The target is small ribosomal subunit protein eS6 from unclassified Candidatus Micrarchaeota.

Target sequence: MHRVKGDSMKIVFSDSKTGNSFQKEIEKAKESQLYGKTIGEKFDGGIIGLDGYTLEITGGSNREGTPMRKDVKGSRKTKAILGGGAGVRGLHRGQKIKKTVAGNTVGENTMQLNAKIAEAGAKPLADLGFTPKPKEAKPATEEKKK

Starting antibody Fv, numbered sequentially along each chain: VH: QVQLQESGPGLVKPSETLSLTCTVSGFSLTSHYLHWVRQAPGKGLEWLGVIDKDRDTNYNTPFTSRLTISVDTSKNQFSLKLSSVTAADTAVYYCARQGLTYPDHWGQGTLVTVSS VL: EIVLTQSPDFQSVTPKEKVTITCRASQSIGANLHWYQQKPDQSPKLLIKHSTELVSGIPSRFSGSGSGTDFTLTINSLEAEDAATYYCQQKFNDLMTFGQGTKLEIK

A model of the two together, with the target as the first chain:
């Protein structure tokens, strides 16, 4: 038996109180703790160093970039008749298309998992190593404050 | 503090509908998945089904034609209806809240006997 | 449907001894296997989550191992209060199942 080589799953999570987003690669050995979970389920933030936090799965994508959809069961790619939502763009009113999407279940092919903070822990995100990036703004002229 | 409590008739006649209600406190029904699990006397735990935050349900395969799980947020309750019961449906019925990925808080359970 | 099969169904044990309970899944479930303790007339209590993670407040004599299809719950140095029925449980793709249970009694 060999280990499969490849990129680790990345978790992108958001803090709805601040609007900030963060990302963290998960340890390869811990990815299996997420297998079988579906969009809408919660998981322990400790898997990415957010001890005491609870996160909720909001979406994700596989290695090929195919987005997950909550309304499609399973972890495999499937063709579904869709009127909109994740992975479907540019439709006119009432139009539906058959499109390949990933299901709602996290599996071995999941490359990115999108989540939100459902319950905050005791420590602020900054103390756990997650600091917001500054918004893109030109640097202010340096000034001395009297 | 999170609490769940089952209520309903303890005796149901064969062929009728078993109807139970779980009253919750200490959390919002719309923030958690909610489960029903039963245990026949002297037997193991049997999962019946779940209702998620968007009111979508998933039922254990043997129950898909007989089971309905629903939520009433105005009363802080969610409910079980199991139609066409037989003696095999005699069990202690538990309601449970799903925390992370597994039930983390359970009701005390209520015994329902199906008897003619 | 994923079937969980526990072994043994019943075990009579002496205090201070090591106890091992196994759970086999009918297909791979990664690390998504959880262990519960249930004492008579009580609701189930979570002991181990994700195969190996001890729940806060559970004594360190309990441990879990395994991944894929084969999982083990171990009680090192059994205490009298550990007499109970133990269940493995999984949830995968929104479907949940329990093992049939393992009853431990004290000699």
């Amino acid at each position: 038996m060999h280990r499969v080589k490849g990129d680790s799953m990345k978790i992108v999570f958001s803090d709805s109180k601040t609007g900030n987003s963060f990302q963290k690669e998960i340890e390869k050995a811990k990815e299996s703790q997420l297998y079988g979970k579906t969009i809408g389920e919660k998981f322990d933030g400790g898997i990415i160093g957010l001890d005491g936090y609870t996160l909720e799965i909001t979406g994700g994508s596989n290695r090929e970039g195919t987005p997950m959809r909550k309304d499609v069961k399973g972890s495999r790619k499937t063709k579904a008749i869709l009127g909109g939502g994740a992975g479907v763009r540019g439709l006119h009113r009432g139009q539906k298309i058959k499109k390949t999407v990933a299901g709602n279940t996290v599996g071995e092919n999941t490359m990115q998992l999108n989540a939100k903070i459902a319950e905050a822990g005791a420590k602020p995100l900054a103390d756990l190593g997650f600091t917001p990036k500054p918004k893109e703004a030109k640097p202010a002229t340096e000034e001395k404050k009297k | 503090q999170v609490q769940l409590q089952e209520s309903g008739p303890g005796l149901v006649k064969p062929s009728e509908t078993l109807s139970l209600t779980c009253t919750v406190s200490g959390f919002s029904l719309t923030s958690h998945y909610l489960h029903w699990v039963r245990q026949a006397p002297g037997k193991g735990l049997e999962w019946l089904g779940v209702i998620d935050k968007d009111r979508d349900t998933n039922y254990n395969t043997p129950f898909t034609s007989r089971l309905t799980i629903s939520v009433d947020t105005s009363k802080n309750q969610f409910s079980l209806k199991l139609s066409s019961v037989t003696a095999a449906d005699t069990a202690v019925y538990y309601c449970a809240r799903q925390g992370l990925t597994y039930p983390d808080h359970w009701g005390q359970g209520t015994l329902v006997t199906v008897s003619s | 449907e994923i079937v969980l099969t526990q072994s043994p169904d019943f075990q009579s044990v002496t205090p201070k001894e090591k106890v091992t309970i196994t759970c086999r899944a009918s297909q791979s479930i990664g690390a998504n296997l959880h262990w519960y303790q249930q004492k008579p007339d009580q609701s189930p209590k979570l002991l181990i989550k994700h195969s190996t993670e001890l729940v806060s407040g559970i004594p360190s004599r309990f441990s879990g191992s395994g991944s894929g299809t084969d999982f083990t719950l171990t009680i090192n140095s059994l205490e009298a209060e550990d007499a109970a029925t133990y269940y493995c449980q999984q949830k995968f793709n929104d479907l949940m199942t329990f093992g049939q249970g393992t009853k431990l009694e004290i000699k």

Every structure here is predicted, and every outcome comes from comparing computed interfaces rather than from measurement.

The first trial makes two edits to the starting design, our initial incumbent: VH Leu100Asp and VL Gly30Asn. The leucine, in CDR-H3, rests against target Lys42 and Phe43, while the glycine, in CDR-L1, only grazes target Ser32. The variant is predicted to bind far worse and is set aside. It cannot be placed reliably on the target, so its contacts are unknown. Putting a charge against a phenylalanine ring is a plausible cost, but either edit could be responsible.

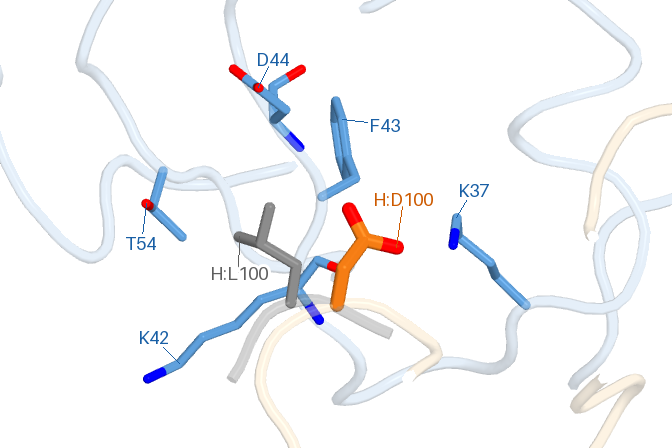
VH Leu100Asp is overlaid on the earlier pose near target Lys42 and Phe43, with the old side chain gray, the new one orange and target residues blue. These views use one predicted model apiece and draw its polar contacts as dashes; only those that persist from model to model count as bonds in the text.

Trial 2 combines VH Thr101Val with VL Asn32Tyr. The CDR-H3 threonine lies against target Lys37, and the CDR-L1 asparagine lightly brushes target Ser32 through Tyr35, as well as Lys37. The result is a large predicted loss, with no dependable binding geometry. Valine keeps threonine's shape but lacks its hydroxyl, and tyrosine may be too bulky so near the target. The trial does not separate these possibilities.

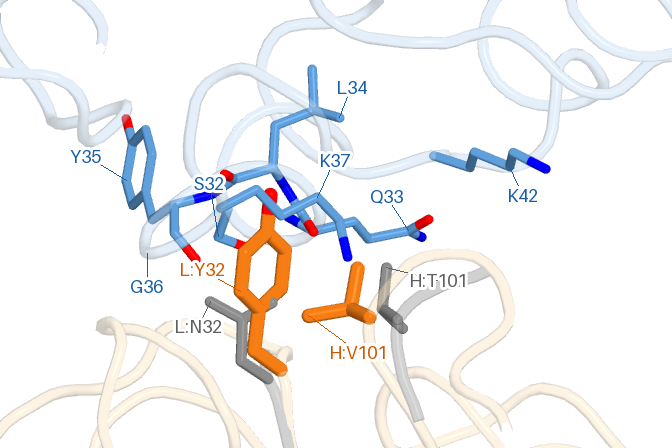
VL Asn32Tyr and VH Thr101Val are overlaid on the earlier pose beside target Ser32 through Lys37.

Trial 3 tests VH Asp52Gly alone, at a CDR-H2 position that forms a salt bridge with target Lys70. This edit is expected to reduce affinity sharply. The modelled complex is uncertain, but glycine cannot supply the carboxylate that pairs with the lysine. It also allows more backbone freedom, which may loosen the loop.

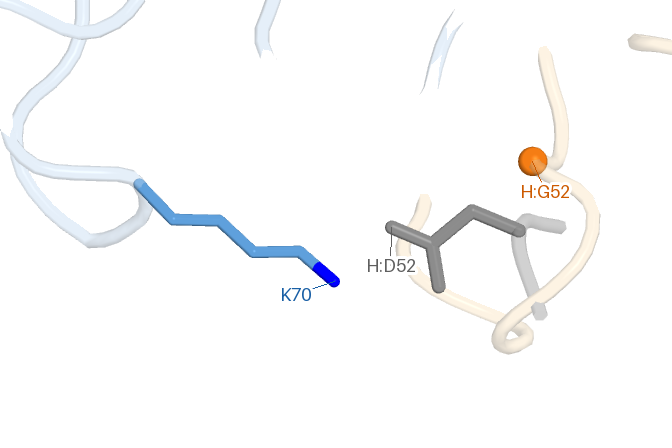
VH Asp52Gly is shown with target Lys70.

In trial 4, VH Asp54Lys accompanies VL Asn93Ser. The CDR-H2 aspartate lies against target Lys70 and makes another salt bridge to it. The CDR-L3 asparagine shares a backbone hydrogen bond with target Gly36, and both touches and hydrogen-bonds to target Thr105. Predicted binding is far worse, and no trustworthy arrangement emerges. Repulsion between the new lysine and target Lys70 is a reasonable suspect, although the serine's share is unknown.

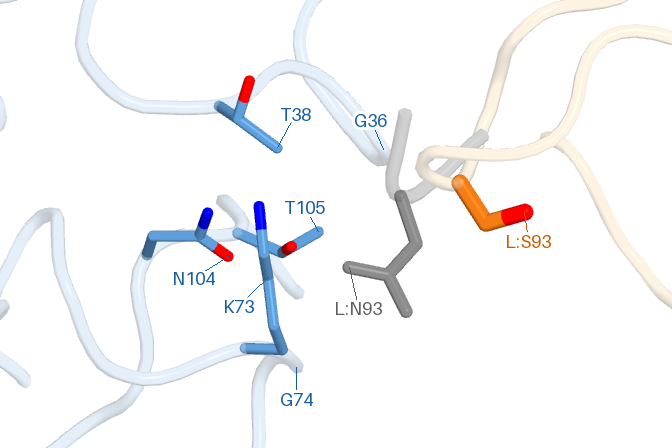
VL Asn93Ser is overlaid on the earlier pose near target Gly36 and Thr105.

Trial 5 makes VL Asn32Glu, replacing the asparagine that skims target Ser32 through Tyr35 and Lys37. A large predicted loss follows, leaving the new contacts unresolved. Glutamate, like the tyrosine tried earlier, is larger than asparagine, so space may be limited here. A residue with only light contacts can still be hard to replace.

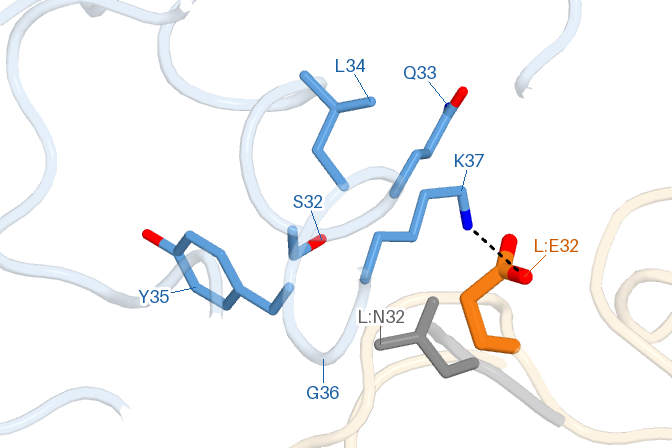
VL Asn32Glu appears alongside target Ser32 through Lys37.

Trial 6 pairs VH Tyr33Arg with VH Leu100Asp. The CDR-H1 tyrosine hydrogen-bonds to the backbone of target Ile39 and lies over target Gly40 and Glu41, while the leucine meets target Lys42 and Phe43. The pair is predicted to bind worse. There is no reliable structure to inspect, but both edits exchange a good packing surface for a charged group that is costly to take out of water, and either could matter.

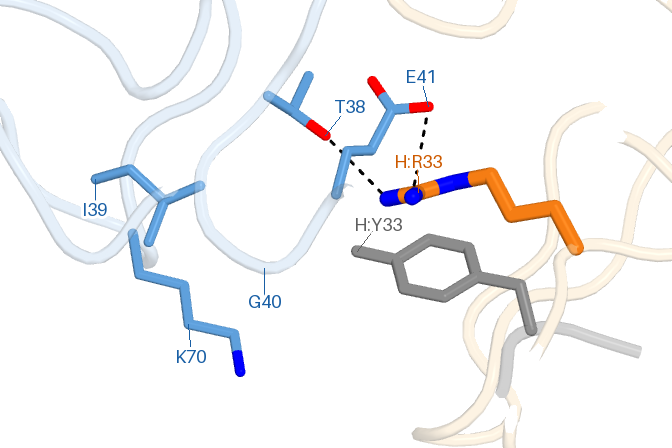
VH Tyr33Arg is shown near target Ile39, Gly40 and Glu41.

Trial 7 introduces VH Asp52Glu and VH Gly99Ala. The aspartate pairs with target Lys70, and the CDR-H3 glycine makes only glancing contact with target Lys42. Together the edits are expected to reduce affinity greatly, and the antibody's placement becomes uncertain. Each adds just one carbon. The longer acid may misalign the salt bridge, or the alanine methyl may crowd its loop.

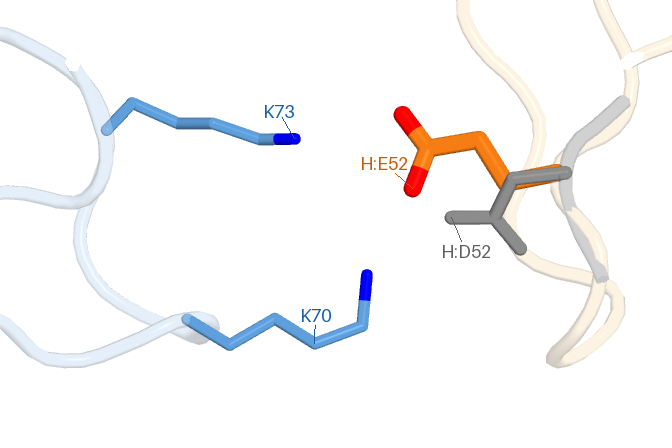
VH Asp52Glu is overlaid on the earlier pose near target Lys70 and Lys73.

The edits in trial 8 are VH Lys53Ser and VL Asp94Met. The CDR-H2 lysine hydrogen-bonds to the backbone of target Gly40 and forms a salt bridge with target Glu56. The CDR-L3 aspartate touches and hydrogen-bonds to target Thr38, while sitting near the like charge of target Glu41. This variant is predicted to bind far worse, without a well-defined complex. Any relief from removing that repulsion appears to be outweighed, perhaps by the polar contacts given up.

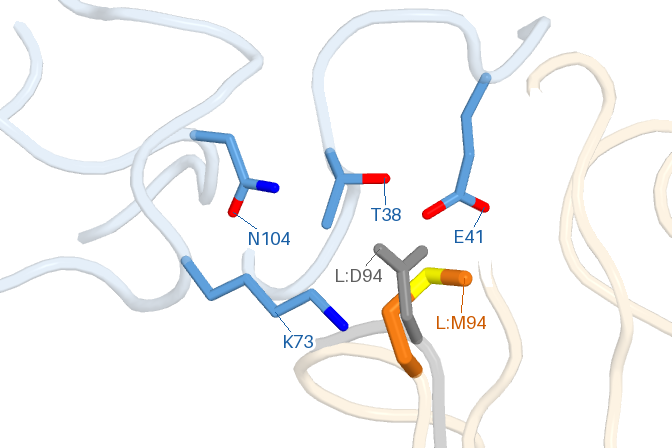
VL Asp94Met is shown among target Thr38, Glu41, Lys73 and Asn104.

Trial 9 takes VH Lys53Ser by itself, changing the residue that reaches target Gly40 and Glu56. The predicted loss is again large, so this edit needs no help from the methionine to do harm. The new contacts cannot be read with confidence. Serine is probably too short to reach either partner, and no second edit is present to compensate.

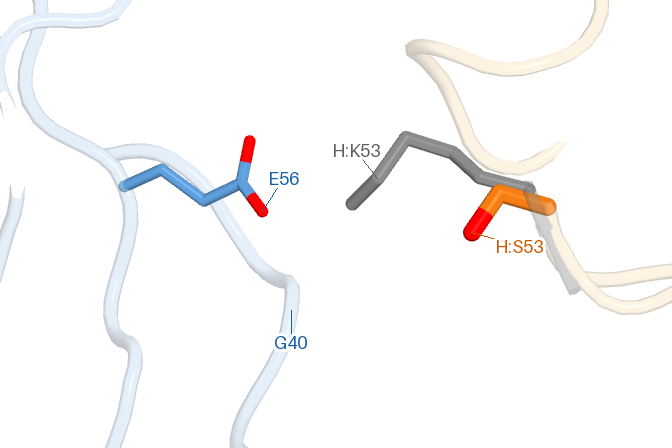
VH Lys53Ser is overlaid on the earlier pose beside target Gly40 and Glu56.

Trial 10 makes VL Ala31Asp in CDR-L1, where the alanine sits against target Gln33. Affinity is expected to fall steeply, so the starting design remains the incumbent. No dependable pose is available, but a spot that suits a methyl group may offer too little room or water for a carboxylate.

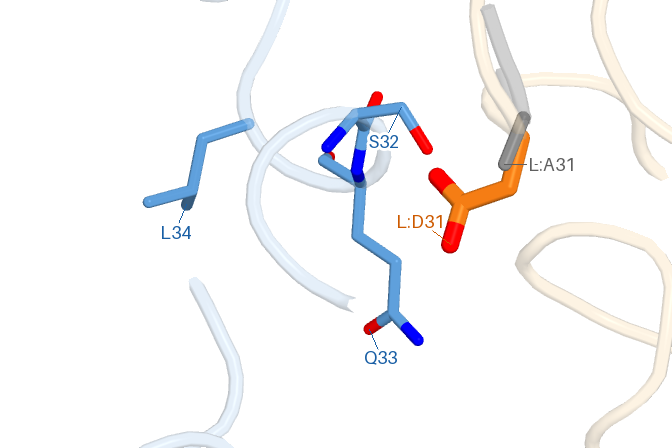
VL Ala31Asp is overlaid on the earlier pose near target Ser32, Gln33 and Leu34.

Trial 11 tests VL Asn93Gly, replacing the asparagine that contacts target Thr105 and bonds through its backbone to target Gly36. The variant is predicted to bind better and becomes the incumbent. Glycine keeps the backbone bond and gives up target Thr105.

Other contacts shift too. VH Asn58 gains a hydrogen bond to target Lys73, while VL Asp94 settles against that lysine and trades its hydrogen bond with target Thr38 for one with target Asn104. VH Asp54 loses its packing against target Lys70, and VL Glu53 is no longer near the like charge of target Asp44. Glycine's small size and flexibility may let the whole antibody seat a little differently.

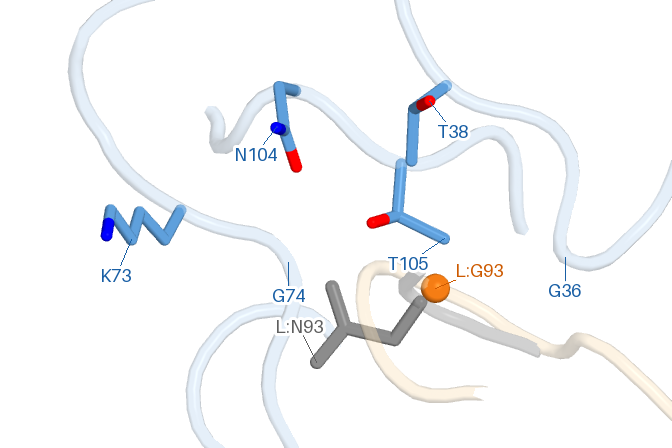
VL Asn93Gly is shown with target Gly36, Lys73, Asn104 and Thr105.

Trial 12 adds VL Gly30Tyr, at a position with no consistent target contact in the incumbent. This brings a predicted gain, and the edit is carried forward. The new ring lies against target Ser32 and Tyr35, and the tyrosine hydrogen-bonds to target Glu108. It likely helps by supplying both packing surface and a polar tip where there was no side chain.

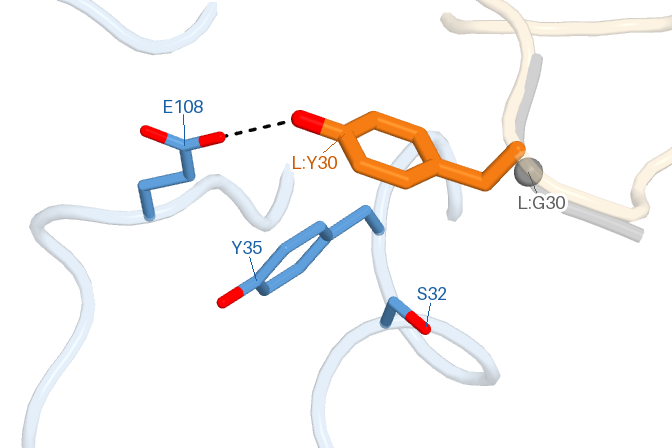
VL Gly30Tyr is shown with target Ser32, Tyr35 and Glu108.

Trial 13 makes VL Tyr30Leu, exchanging the residue that now meets target Ser32, Tyr35 and Glu108. The leucine variant is predicted to bind far worse, so tyrosine stays. Leucine still touches target Ser32 and Tyr35, but the hydrogen bond to target Glu108 is gone. Hydrophobic bulk alone seems insufficient, which points to the hydroxyl, the flat ring or both.

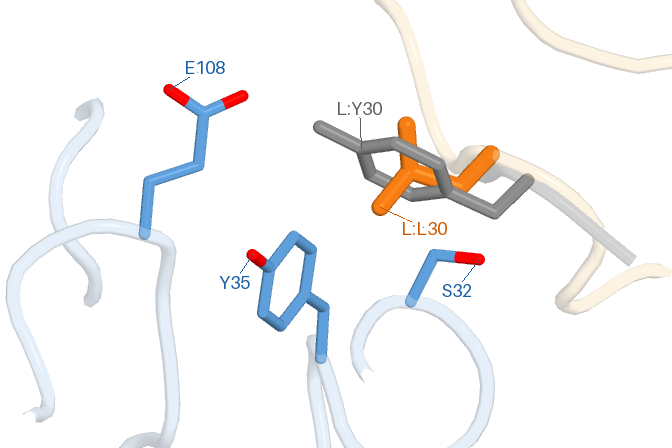
VL Tyr30Leu appears beside target Ser32, Tyr35 and Glu108.

Trial 14 changes two CDR-H2 residues, through VH Lys53Asn and VH Asn58Glu. In the incumbent, the lysine pairs with target Glu56 but also lies near the like charge of target Lys70, and the asparagine hydrogen-bonds to target Lys73. Predicted affinity is essentially unchanged, and the incumbent is retained. VH Asn53 makes only faint contact with target Gly40 and Glu56, while VH Glu58 forms a salt bridge with target Lys73. One salt bridge may be offsetting the loss of another, so this does not show that VH Lys53 is dispensable.

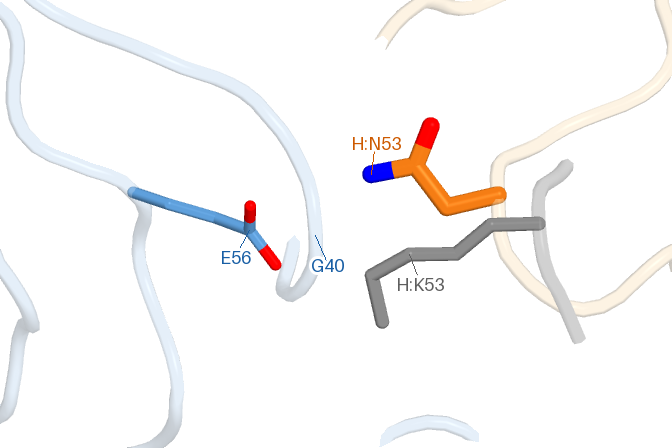
VH Lys53Asn is shown with target Gly40 and Glu56.

Trial 15 combines VH Asn58Asp with VL Gly93Asn. The outgoing asparagine hydrogen-bonds to target Lys73, and the glycine bonds backbone to backbone with target Gly36. The combination is expected to reduce affinity, and neither edit is kept. VH Asp58 makes a salt bridge with target Lys73, and VL Asn93 holds the backbone bond while touching target Thr105 again. These contacts do not explain the loss. Undoing the glycine is a plausible cause given trial 11, but the aspartate is not tested alone.

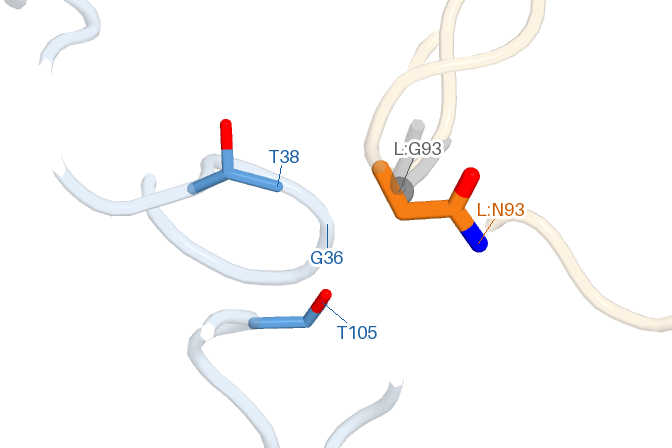
VL Gly93Asn is shown near target Gly36, Thr38 and Thr105.

Trial 16 brings together VH Thr101Ser and VL His50Glu. The threonine rests against target Lys37, which the CDR-L2 histidine only just reaches. The edits are expected to enhance affinity, and both enter the incumbent. VH Ser101 preserves the packing, VL Glu50 forms a salt bridge with target Lys37, and VL Asn32 gains a hydrogen bond to the same lysine. Elsewhere, VH Lys53 is no longer close to target Lys70. Giving target Lys37 an oppositely charged partner is an appealing explanation, though the smaller serine may also help, and the credit belongs to the pair.

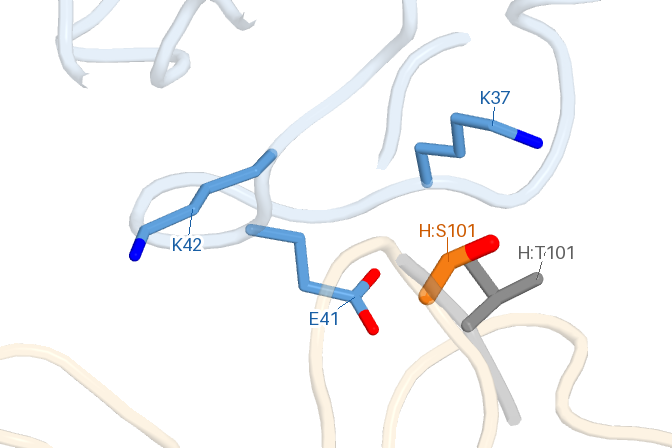
VH Thr101Ser is shown with target Lys37, Glu41 and Lys42.

Trial 17 tests VH Leu100Asp on its own, where the leucine still lies against target Lys42 and Phe43. The outcome is a predicted loss, and leucine is retained. Aspartate touches the same target residues, but VH Ser101 switches from packing against target Lys37 to hydrogen-bonding with it, and VL Asn32 loses its bond to that lysine. The charge probably suits this partly nonpolar patch poorly and may also unsettle the neighboring contacts.

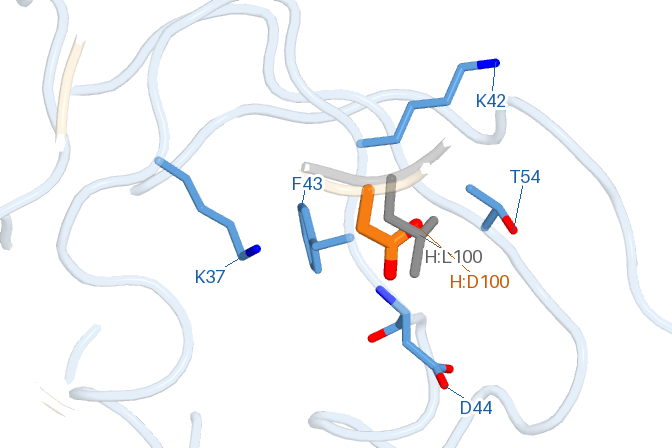
VH Leu100Asp is shown near target Lys37, Lys42, Phe43 and Asp44.

The best design overall is the incumbent from trial 16, carrying VH Thr101Ser, VL Gly30Tyr, VL His50Glu and VL Asn93Gly. It is predicted to bind far better than the start, and its interface is modelled with confidence.

Its sequence is: VH: QVQLQESGPGLVKPSETLSLTCTVSGFSLTSHYLHWVRQAPGKGLEWLGVIDKDRDTNYNTPFTSRLTISVDTSKNQFSLKLSSVTAADTAVYYCARQGLSYPDHWGQGTLVTVSS VL: EIVLTQSPDFQSVTPKEKVTITCRASQSIYANLHWYQQKPDQSPKLLIKESTELVSGIPSRFSGSGSGTDFTLTINSLEAEDAATYYCQQKFGDLMTFGQGTKLEIK

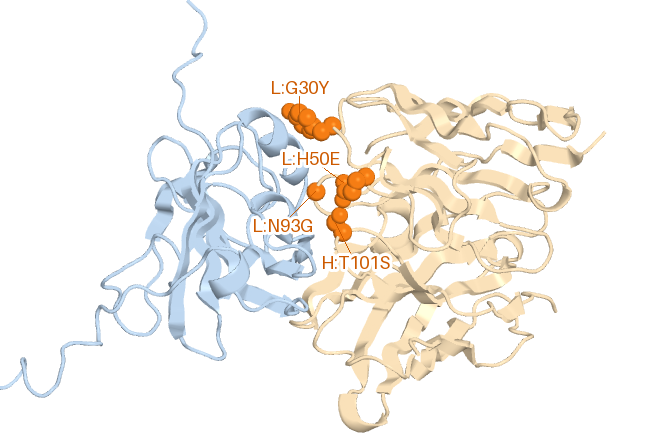
The whole final complex is shown with the target pale blue, the antibody pale orange and the side chains that differ from the start as orange spheres.

Against this target, the predictions favor a binder that covers the stretch from Tyr35 to Phe43 and matches the surrounding charges. In the best design, VH Asp52, Asp54 and Asp56 gather around target Lys70, and VL Glu50 pairs with target Lys37. Target Lys73 receives a salt bridge from VL Asp94 and a hydrogen bond from VH Asn58. The target's acids meet lysines in turn: VH Lys53 pairs with target Glu56, and VL Lys91 with target Glu41, which also hydrogen-bonds to VH Gln98.

For packing, the predictions favor a nonpolar leucine at VH 100 against target Lys42 and Phe43, and a tyrosine at VL 30 that can both lean on target Tyr35 and bond to target Glu108. VH Tyr33 adds an aromatic surface over target Gly40 and Glu41, as VL Phe92 does over target Tyr35 and Gly36. Small residues are preferred nearby: glycine at VL 93, alanine at VL 31, asparagine at VL 32 and, alongside VL Glu50, serine at VH 101.

The predictions argue against putting acids at VH 100, VL 31 or VL 32, replacing VL Tyr30 with leucine, and removing the salt bridges of VH Asp52 or Lys53 without compensation. Although this surface is rich in lysine, an added negative charge appears useful only when it has a specific partner within reach, and even a new salt bridge does not ensure a predicted gain.